A minibinder against a VOC family virulence protein from Arcobacter

Target sequence: MIKSLDHFVLHTSSIEKTVKFYSEILGLKIVEFAEGRFCIKIGNQKINLHEKETIAIPKAKEFKIGVMDLCFISDVPLCEIKDKLESNGVELLMYNVPRTGSNFPLKSLYFYDFDGNLIEISNEVKEKL

Starting binder sequence: SEEDRIVRDVFERARERRARRRGGAETFNILMLVRGKGAVVRLSYEATDAEMEAIIRAMVRENLAS

The two are predicted to dock like this:
């Protein structure tokens, strides 16, 4: 029945600041897909951005920032990601910890974005069989 | 200049959006492209032309300097 996740909505206090963070620091592409409507492109999915004032019908029953816990996969070594984040003033909560991923074991780092969402960035640990 | 061209483009689109105000939002967001990178400028519907241009120019300068 369901094939895949196409997108989800991130509630943000500021699309301007969210775009700055995810584009400049995380290197993700930003698209204005309709007048005043923005998303972050990630692989074959997107993250639509909603401020409290964003007009969307229908919409989630609650608008609330800082409630997301997201994991992104990267092929860039964690040490380089750590250096990029720290050089931009982002403090890591944890670094190089083992986690369970959807397809493979992960090595992960964690930080909070400016709205207090928990962000995990992981390298997949692919072992030969 | 590159700054002036980008400011003019963003400013003209912002003026059009301000003129088409709908709903109760106090601010709006405009896409700004600087050297292929997307940024978003947040502007007040109540801002004057001079206030909007000043904000846009500051943002353009910041993005050109980085």
């Amino acid at each position: 029945m369901i094939k895949s996740l196409d997108h989800f909505v991130l509630h943000t206090s500021s699309i301007e600041k969210t775009v700055k963070f995810y584009s400049e620091i995380l290197g993700l592409k930003i698209v204005e897909f309709a007048e005043g409507r923005f998303c972050i492109k990630i692989g074959n999915q997107k993250i639509n951005l909603h401020e409290k004032e964003t007009i969307a019908i229908p919409k989630a029953k609650e608008f609330k920032i800082g409630v997301m816990d997201l994991c992104f996969i990267s092929d860039v070594p964690l040490c380089e990601i750590k250096d990029k984040l720290e050089s931009n003033g982002v403090e890591l909560l944890m670094y190089n910890v083992p986690r369970t991923g959807s397809n493979f074991p992960l090595k992960s780092l964690y930080f909070y974005d400016f709205d207090g969402n928990l962000i995990e960035i992981s390298n997949e640990v692919k072992e030969k069989l | 200049s590159e700054e002036d061209r980008i400011v003019r483009d963003v400013f003209e689109r912002a003026r059009e959006r301000r003129a088409r105000r709908r709903g109760g939002a106090e601010t709006f967001n405009i896409l700004m492209l600087v050297r292929g990178k997307g940024a978003v400028v947040r502007l007040s519907y109540e801002a004057t032309d001079a206030e909007m241009e000043a904000i846009i120019r500051a943002m353009v300068r910041e993005n050109l300097a980085s």

The target is a VOC family virulence protein from an unclassified Arcobacter. The site combines a small hydrophobic patch, made of Ile15 and Val19 on a helix and Phe38 on a strand, with largely acidic surroundings: Glu16, Glu32, Glu35, Glu51 and Glu53, along with the basic Lys20. All structures and outcomes here are in silico predictions, based on a model's assessment of the interface rather than on measurement.

The 66-residue binder starts with Asn29 and Leu31 of its first strand and Val40 of its second lying against the patch. Its first helix offers Arg17 and Arg20 to target Glu35, its second strand rests Arg42 on target Glu16, and its second helix pairs Glu62 with target Lys20. Each step makes substitutions in the baseline, the best binder design up to that point.

Step 1. A39Y enlarges a second-strand alanine that only grazes target Val19. The substitution is predicted to strengthen binding and enters the baseline. Tyr39 lies against target Lys20 and Glu24, so the ring probably helps by covering helix surface that a methyl group cannot reach. Elsewhere, hydrogen bonds form from the binder's Leu31 backbone, Asn63 and Ser66 to target Glu32, Lys20 and Glu24, respectively, while binder Ala25 leaves target Glu53 and binder Glu62 loses its salt bridge.

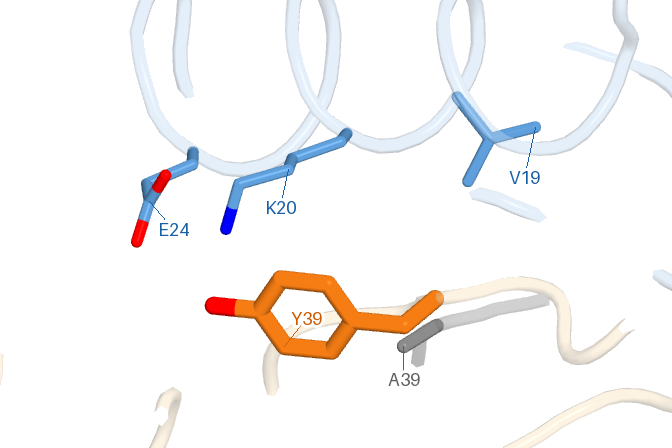
A39Y beside target Val19, Lys20 and Glu24, with the old side chain in gray, the new one in orange and target residues in blue. Each close-up shows one of several predicted models, with close polar atoms joined by dashes; the text goes by what most predictions agree on, which may be fewer bonds.

Step 2. N29M replaces a first-strand asparagine that touches target Phe38 and hydrogen-bonds to target Glu51. The variant is a better predicted binder and becomes the baseline. Met29 gives up the hydrogen bond but reaches target Ile15 as well as Phe38, and binder Tyr39 gains a hydrogen bond to target Glu24. A flexible, nonpolar side chain seems to suit this patch better than a polar amide.

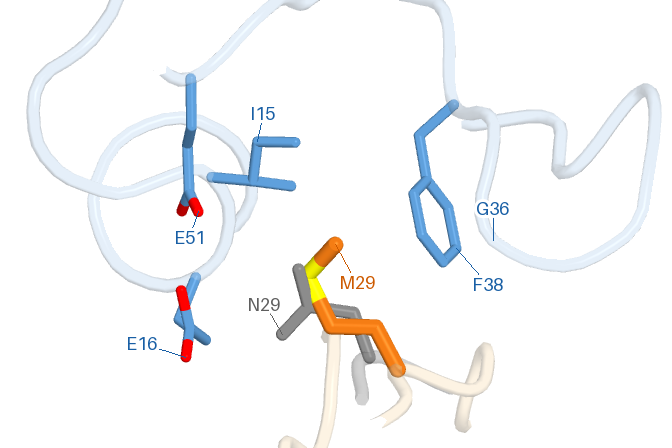
N29M with target Ile15, Glu16, Gly36, Phe38 and Glu51.

Step 3. R17D/R20G/S66E alters the first helix and the binder's last residue. In the baseline, Arg17 forms a salt bridge with target Glu32 and leans on Glu35, Arg20 pairs with that same Glu35, and Ser66 hydrogen-bonds to target Glu24. The variant underperforms badly in silico and is discarded. It cannot be placed on the target with confidence. Removing two positive charges and adding two negative ones near glutamates plausibly causes repulsion, though the share of each substitution is unknown.

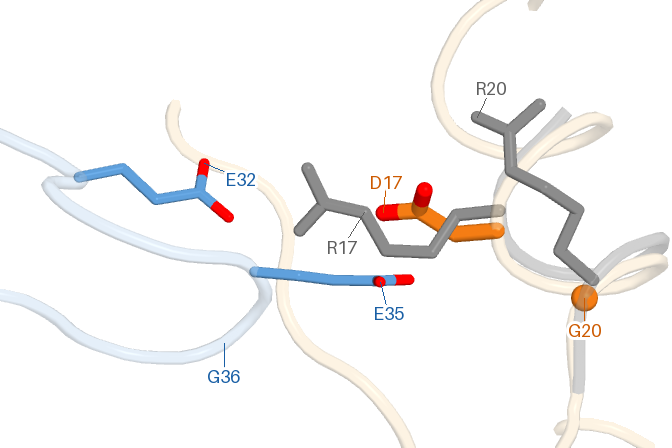
R17D/R20G with target Glu32, Glu35 and Gly36.

Step 4. L31T/Y39H/R42K changes three strand residues. Leu31 sits against target Ile30 and Glu32, Tyr39 engages target Lys20 and Glu24, and Arg42 forms salt bridges with target Glu16 and Glu51. This design is expected to be a much weaker binder, so the baseline stands. No reliable binding arrangement emerges. Each replacement is smaller than the original, and together they may leave too little packing and reach, even though lysine preserves the charge.

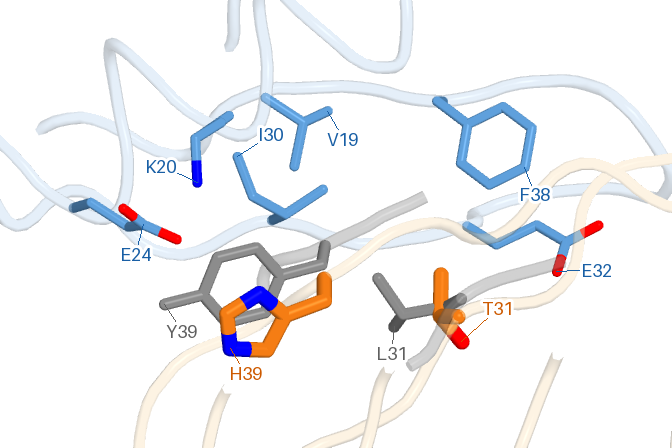
L31T/Y39H with target Val19, Lys20, Glu24, Ile30, Glu32 and Phe38.

Step 5. R8E reverses the charge of a first-helix residue that has no lasting contact with the target. The change is predicted to be neutral and is not kept. The new glutamate finds no partner either, which suggests that added negative charge can be tolerated away from the interface.

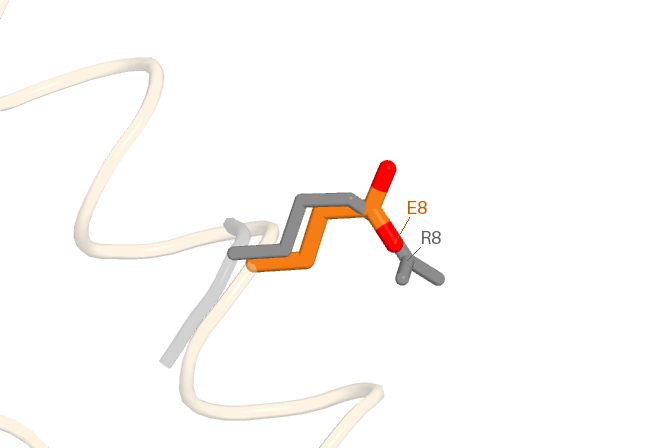
R8E, with no target residue near enough to be drawn.

Step 6. E46N/N63A/S66Y replaces Glu46, a loop residue without a steady partner; Asn63, which hydrogen-bonds from the second helix to target Lys20; and Ser66, which hydrogen-bonds to target Glu24. The combination outperforms the baseline in silico, and all three substitutions carry forward. Tyr66 rests against target Glu24 and Asn88, hydrogen-bonding to Asn88 and to the backbone of Glu24. Binder Asn46 stays unengaged, Ala63 just brushes target Glu24, and binder Glu62 regains its salt bridge with target Lys20. The tyrosine's mix of ring surface and polar bonding is a plausible contributor, but the gain belongs to the three changes together.

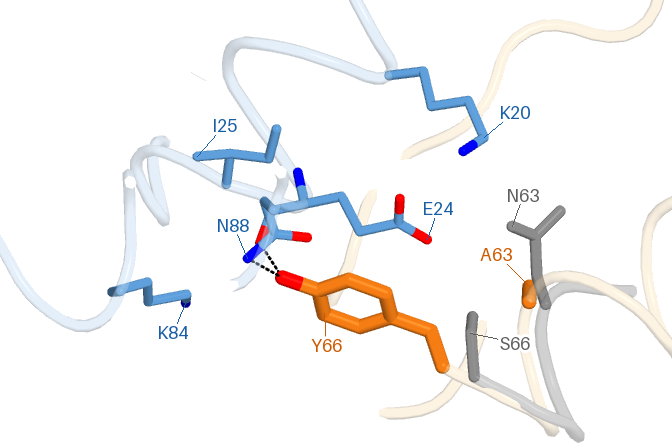
N63A/S66Y with target Lys20, Glu24, Ile25, Lys84 and Asn88.

Step 7. R42E puts an acid in place of the second-strand arginine that lies along target Glu16 and pairs with both Glu16 and Glu51. It is predicted to be strongly deleterious and is dropped. The modelled complex is too uncertain to read contacts from. The likely cause is electrostatic: a carboxylate now faces the two acids that the arginine attracts.

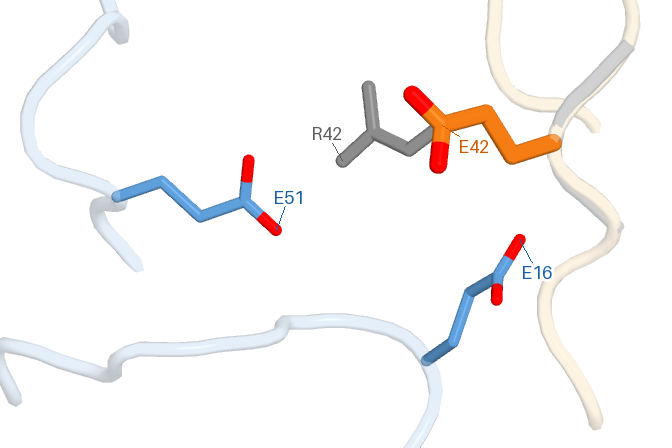
R42E with target Glu16 and Glu51.

Step 8. R17K/I30L/R42G changes Arg17, now paired with target Glu32 and Glu35; Ile30, a first-strand residue that skims target Glu32 and Phe38; and Arg42, the partner of target Glu16 and Glu51. The result is a far poorer predicted binder and is set aside. Lys17 still touches Glu35 but keeps a salt bridge only to Glu32, and Leu30 is as marginal as the isoleucine. Gly42 offers just a backbone hydrogen bond to Glu16, and binder Leu31 loses its backbone bond to Glu32. The missing salt bridges probably matter, although the substitutions are not separated here.

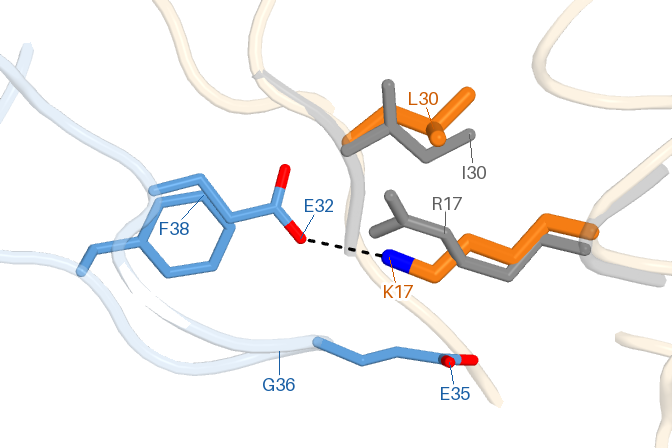
R17K/I30L with target Glu32, Glu35, Gly36 and Phe38.

Step 9. Y39G removes the ring that covers target Lys20 and Glu24 and hydrogen-bonds to the latter. This is predicted to weaken binding sharply, and the tyrosine stays. The variant has no dependable placement on the target. Together with step 1, this suggests that position 39 needs enough bulk to reach the target helix; glycine may also loosen the binder's strand.

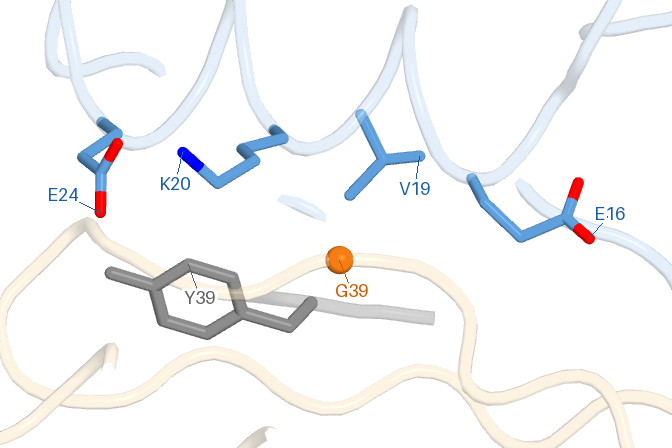
Y39G, overlaid on the baseline's pose, with target Glu16, Val19, Lys20 and Glu24.

Step 10. R20T/A63I/Y66F replaces Arg20, which pairs with target Glu35; Ala63, which scarcely meets target Glu24; and Tyr66, which bonds to target Glu24 and Asn88. The variant underperforms in silico and is not adopted. None of the new residues holds a steady contact, and binder Glu62 parts from target Lys20. Phenylalanine lacks only tyrosine's hydroxyl, so that group may help hold the ring in place, but the lost arginine could also account for the decline.

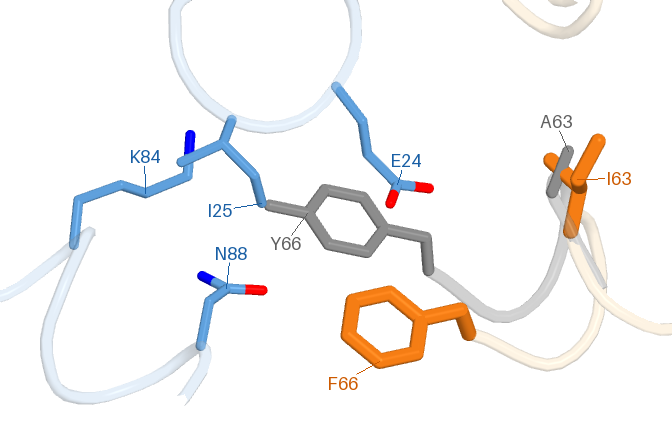
A63I/Y66F with target Glu24, Ile25, Lys84 and Asn88.

Step 11. R17W installs a large aromatic group where the first helix makes salt bridges to target Glu32 and Glu35. The design is expected to be a much weaker binder, and Arg17 is retained. Trp17 still touches Glu35 but cannot form either salt bridge. Binder Arg20 also loses its pairing with Glu35, and binder Leu31 its backbone bond to Glu32. Bulk appears to be no replacement for positive charge at this acidic edge.

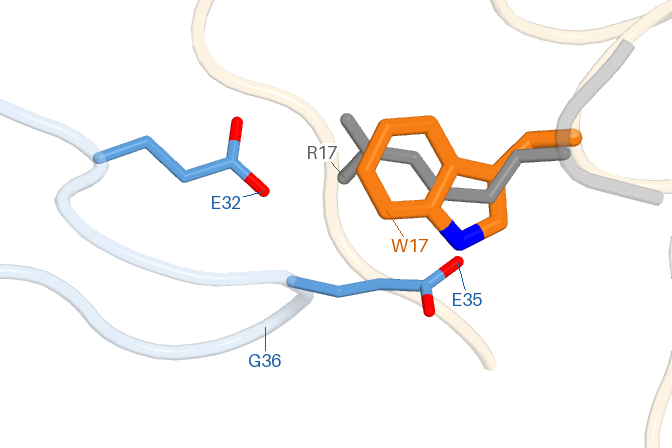
R17W with target Glu32, Glu35 and Gly36.

Step 12. K37L exchanges a second-strand lysine, which rests against target Glu24, for a branched hydrophobic residue. Predicted binding weakens greatly, leaving the baseline unchanged. No trustworthy complex is obtained, and the lysine's modest contact does not explain so large an effect. Its charge may complement the acidic surface even without a salt bridge.

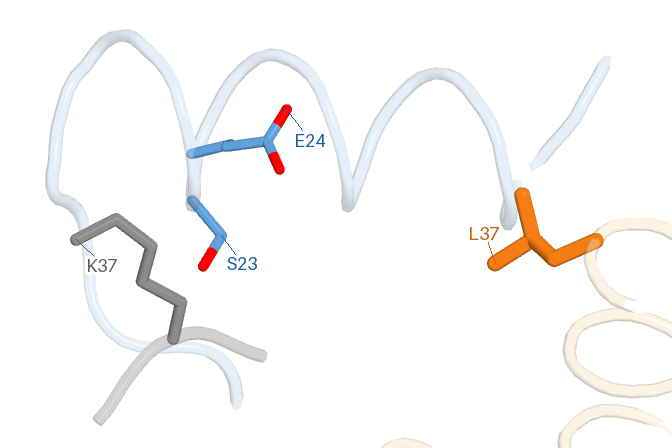
K37L, overlaid on the baseline's pose, with target Ser23 and Glu24.

Step 13. E62D shortens the second-helix acid that pairs with target Lys20. The variant performs about as well as the baseline in silico, and Glu62 remains. Asp62 has no persistent target contact, so this salt bridge seems to contribute little. An ion pair seen in a structure is not necessarily one that the interface depends on.

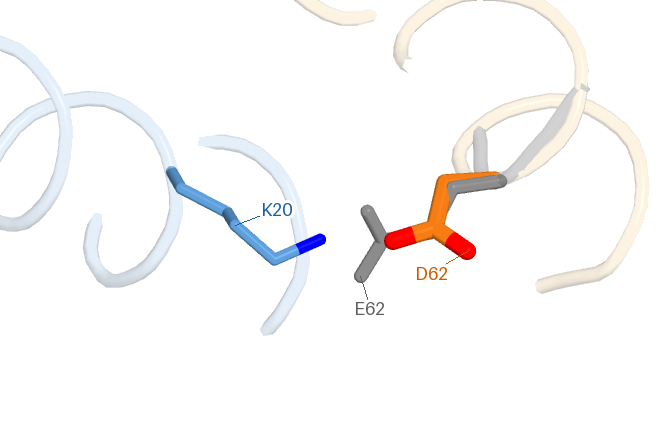
E62D with target Lys20.

Step 14. M29D/G38A/Y66S alters Met29, which lies on target Ile15 and Phe38; Gly38, whose second-strand backbone hydrogen-bonds to target Ser23; and Tyr66, which engages target Glu24 and Asn88. The set is predicted to be highly deleterious and is rejected. Where this variant would sit is unclear. A charge on the hydrophobic patch, crowding at position 38 and loss of the terminal ring could each contribute.

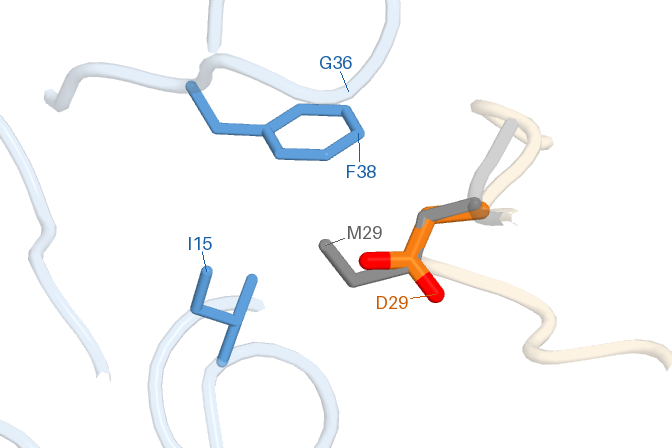
M29D with target Ile15, Gly36 and Phe38.

Step 15. M29D alone changes the methionine that spans target Ile15 and Phe38. The variant is a much poorer predicted binder, so Met29 stays. Asp29 touches Phe38 but no longer Ile15, and binder Arg42 loses its salt bridge to target Glu16. This substitution therefore suffices for a large loss, though that does not show its companions in step 14 to be harmless. A short, charged side chain probably covers the patch poorly and is costly to strip of water.

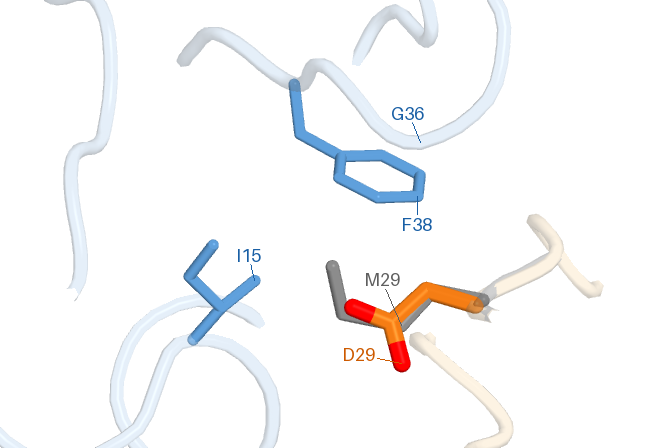
M29D as a single substitution, with target Ile15, Gly36 and Phe38.

Step 16. G38S/S44D/Y66S replaces Gly38, the backbone partner of target Ser23; Ser44, an unengaged second-strand residue; and Tyr66, which contacts target Glu24 and Asn88. The combination is predicted to weaken binding and is not carried forward. Ser38 keeps the backbone bond and also touches target Ile30, Asp44 finds no partner, and Ser66 hydrogen-bonds to Glu24 without reaching Asn88. Binder Leu31 shifts from target Ile30 to Phe38 and loses its backbone bond to target Glu32. Either that rearrangement or the missing tyrosine could underlie the result.

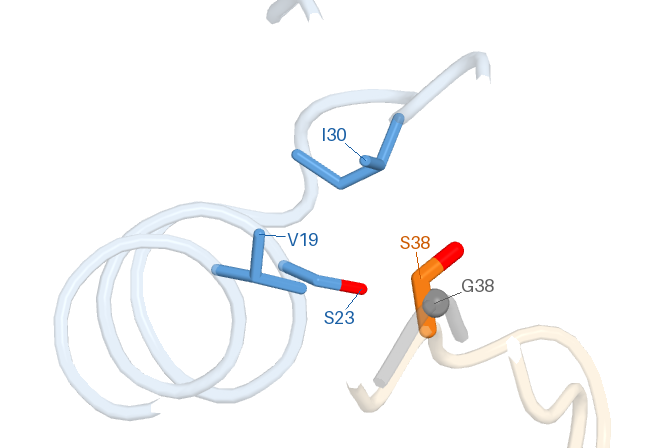
G38S with target Val19, Ser23 and Ile30.

Step 17. M29I/K37F/Y66L changes the methionine on target Ile15 and Phe38, the lysine against target Glu24, and the tyrosine bonded to target Glu24 and Asn88. In silico, the variant underperforms by a wide margin, and the baseline holds. Ile29 meets target Gly36 and Phe38 but misses Ile15, Phe37 lies on target Ser23 and Glu24, and Leu66 touches only Glu24. Binder Leu31 adds a contact with Phe38. The new packing apparently cannot offset the combined loss of reach, charge and hydrogen bonds.

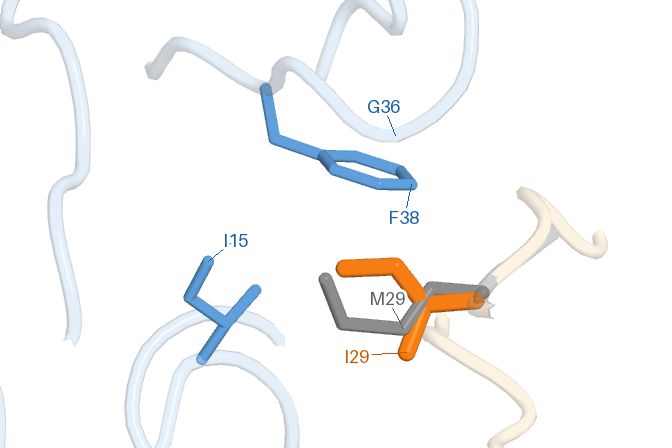
M29I with target Ile15, Gly36 and Phe38.

Step 18. L31K introduces a positive charge at the leucine that sits against target Ile30 and Glu32 and makes a backbone hydrogen bond to Glu32. The variant is expected to be a weaker binder and is not kept. Lys31 still touches Glu32 and hydrogen-bonds to the backbone of target Ile30, but the packing against that isoleucine and the original backbone bond disappear. No salt bridge forms in return, so nonpolar fit seems more useful here than charge, despite the neighbouring acid.

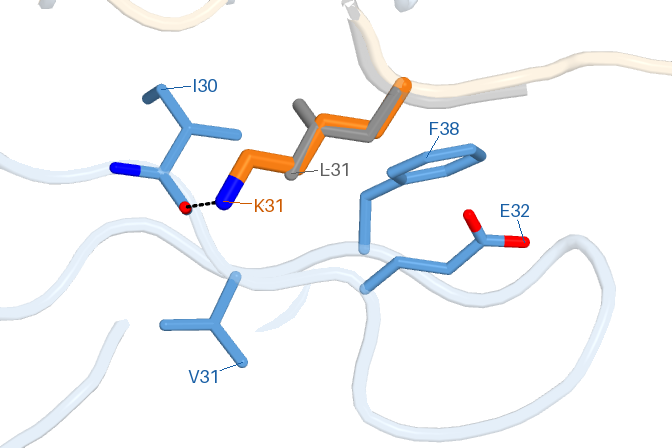
L31K with target Ile30, Val31, Glu32 and Phe38.

The best design overall is the baseline from step 6, which carries N29M/A39Y/E46N/N63A/S66Y. It is a far better predicted binder than the starting design, and its interface is modelled with confidence.

Final binder sequence: SEEDRIVRDVFERARERRARRRGGAETFMILMLVRGKGYVVRLSYNATDAEMEAIIRAMVREALAY

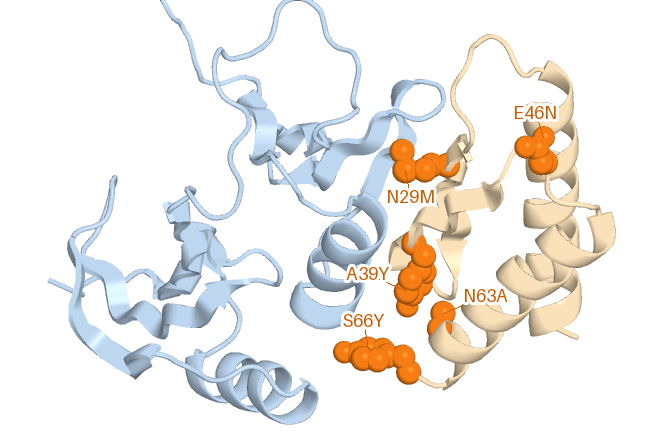
The whole final complex, with the target in pale blue, the binder in pale orange and the side chains that differ from the start as orange spheres.

The predictions favor a binder with a nonpolar centre flanked by well-placed positive charges. At the centre, position 29 does best with a long hydrophobic side chain, methionine, that reaches both target Ile15 and Phe38. Binder Leu31 supplies packing against target Ile30 and a backbone hydrogen bond to target Glu32. Binder Val40 also covers the hydrophobic patch, although no step tests it.

Around this centre, the predictions favor arginine at position 17, facing target Glu32 and Glu35, and at position 42, facing target Glu16 and Glu51. Along the target helix they favor binder Lys37 beside Glu24 and binder Tyr39 across Lys20 and Glu24. The binder's Arg20, Gly38 and Tyr66, which reach target Glu35, Ser23 and Asn88 respectively, also look worth keeping, but the evidence for them comes only from combined substitutions. Binder positions 8 and 62 tolerate the changes tried.

The changes predicted to be worth avoiding are acids at positions 29 and 42, hydrophobic replacements for Arg17 or Lys37, lysine at position 31, and removal of the ring at position 39.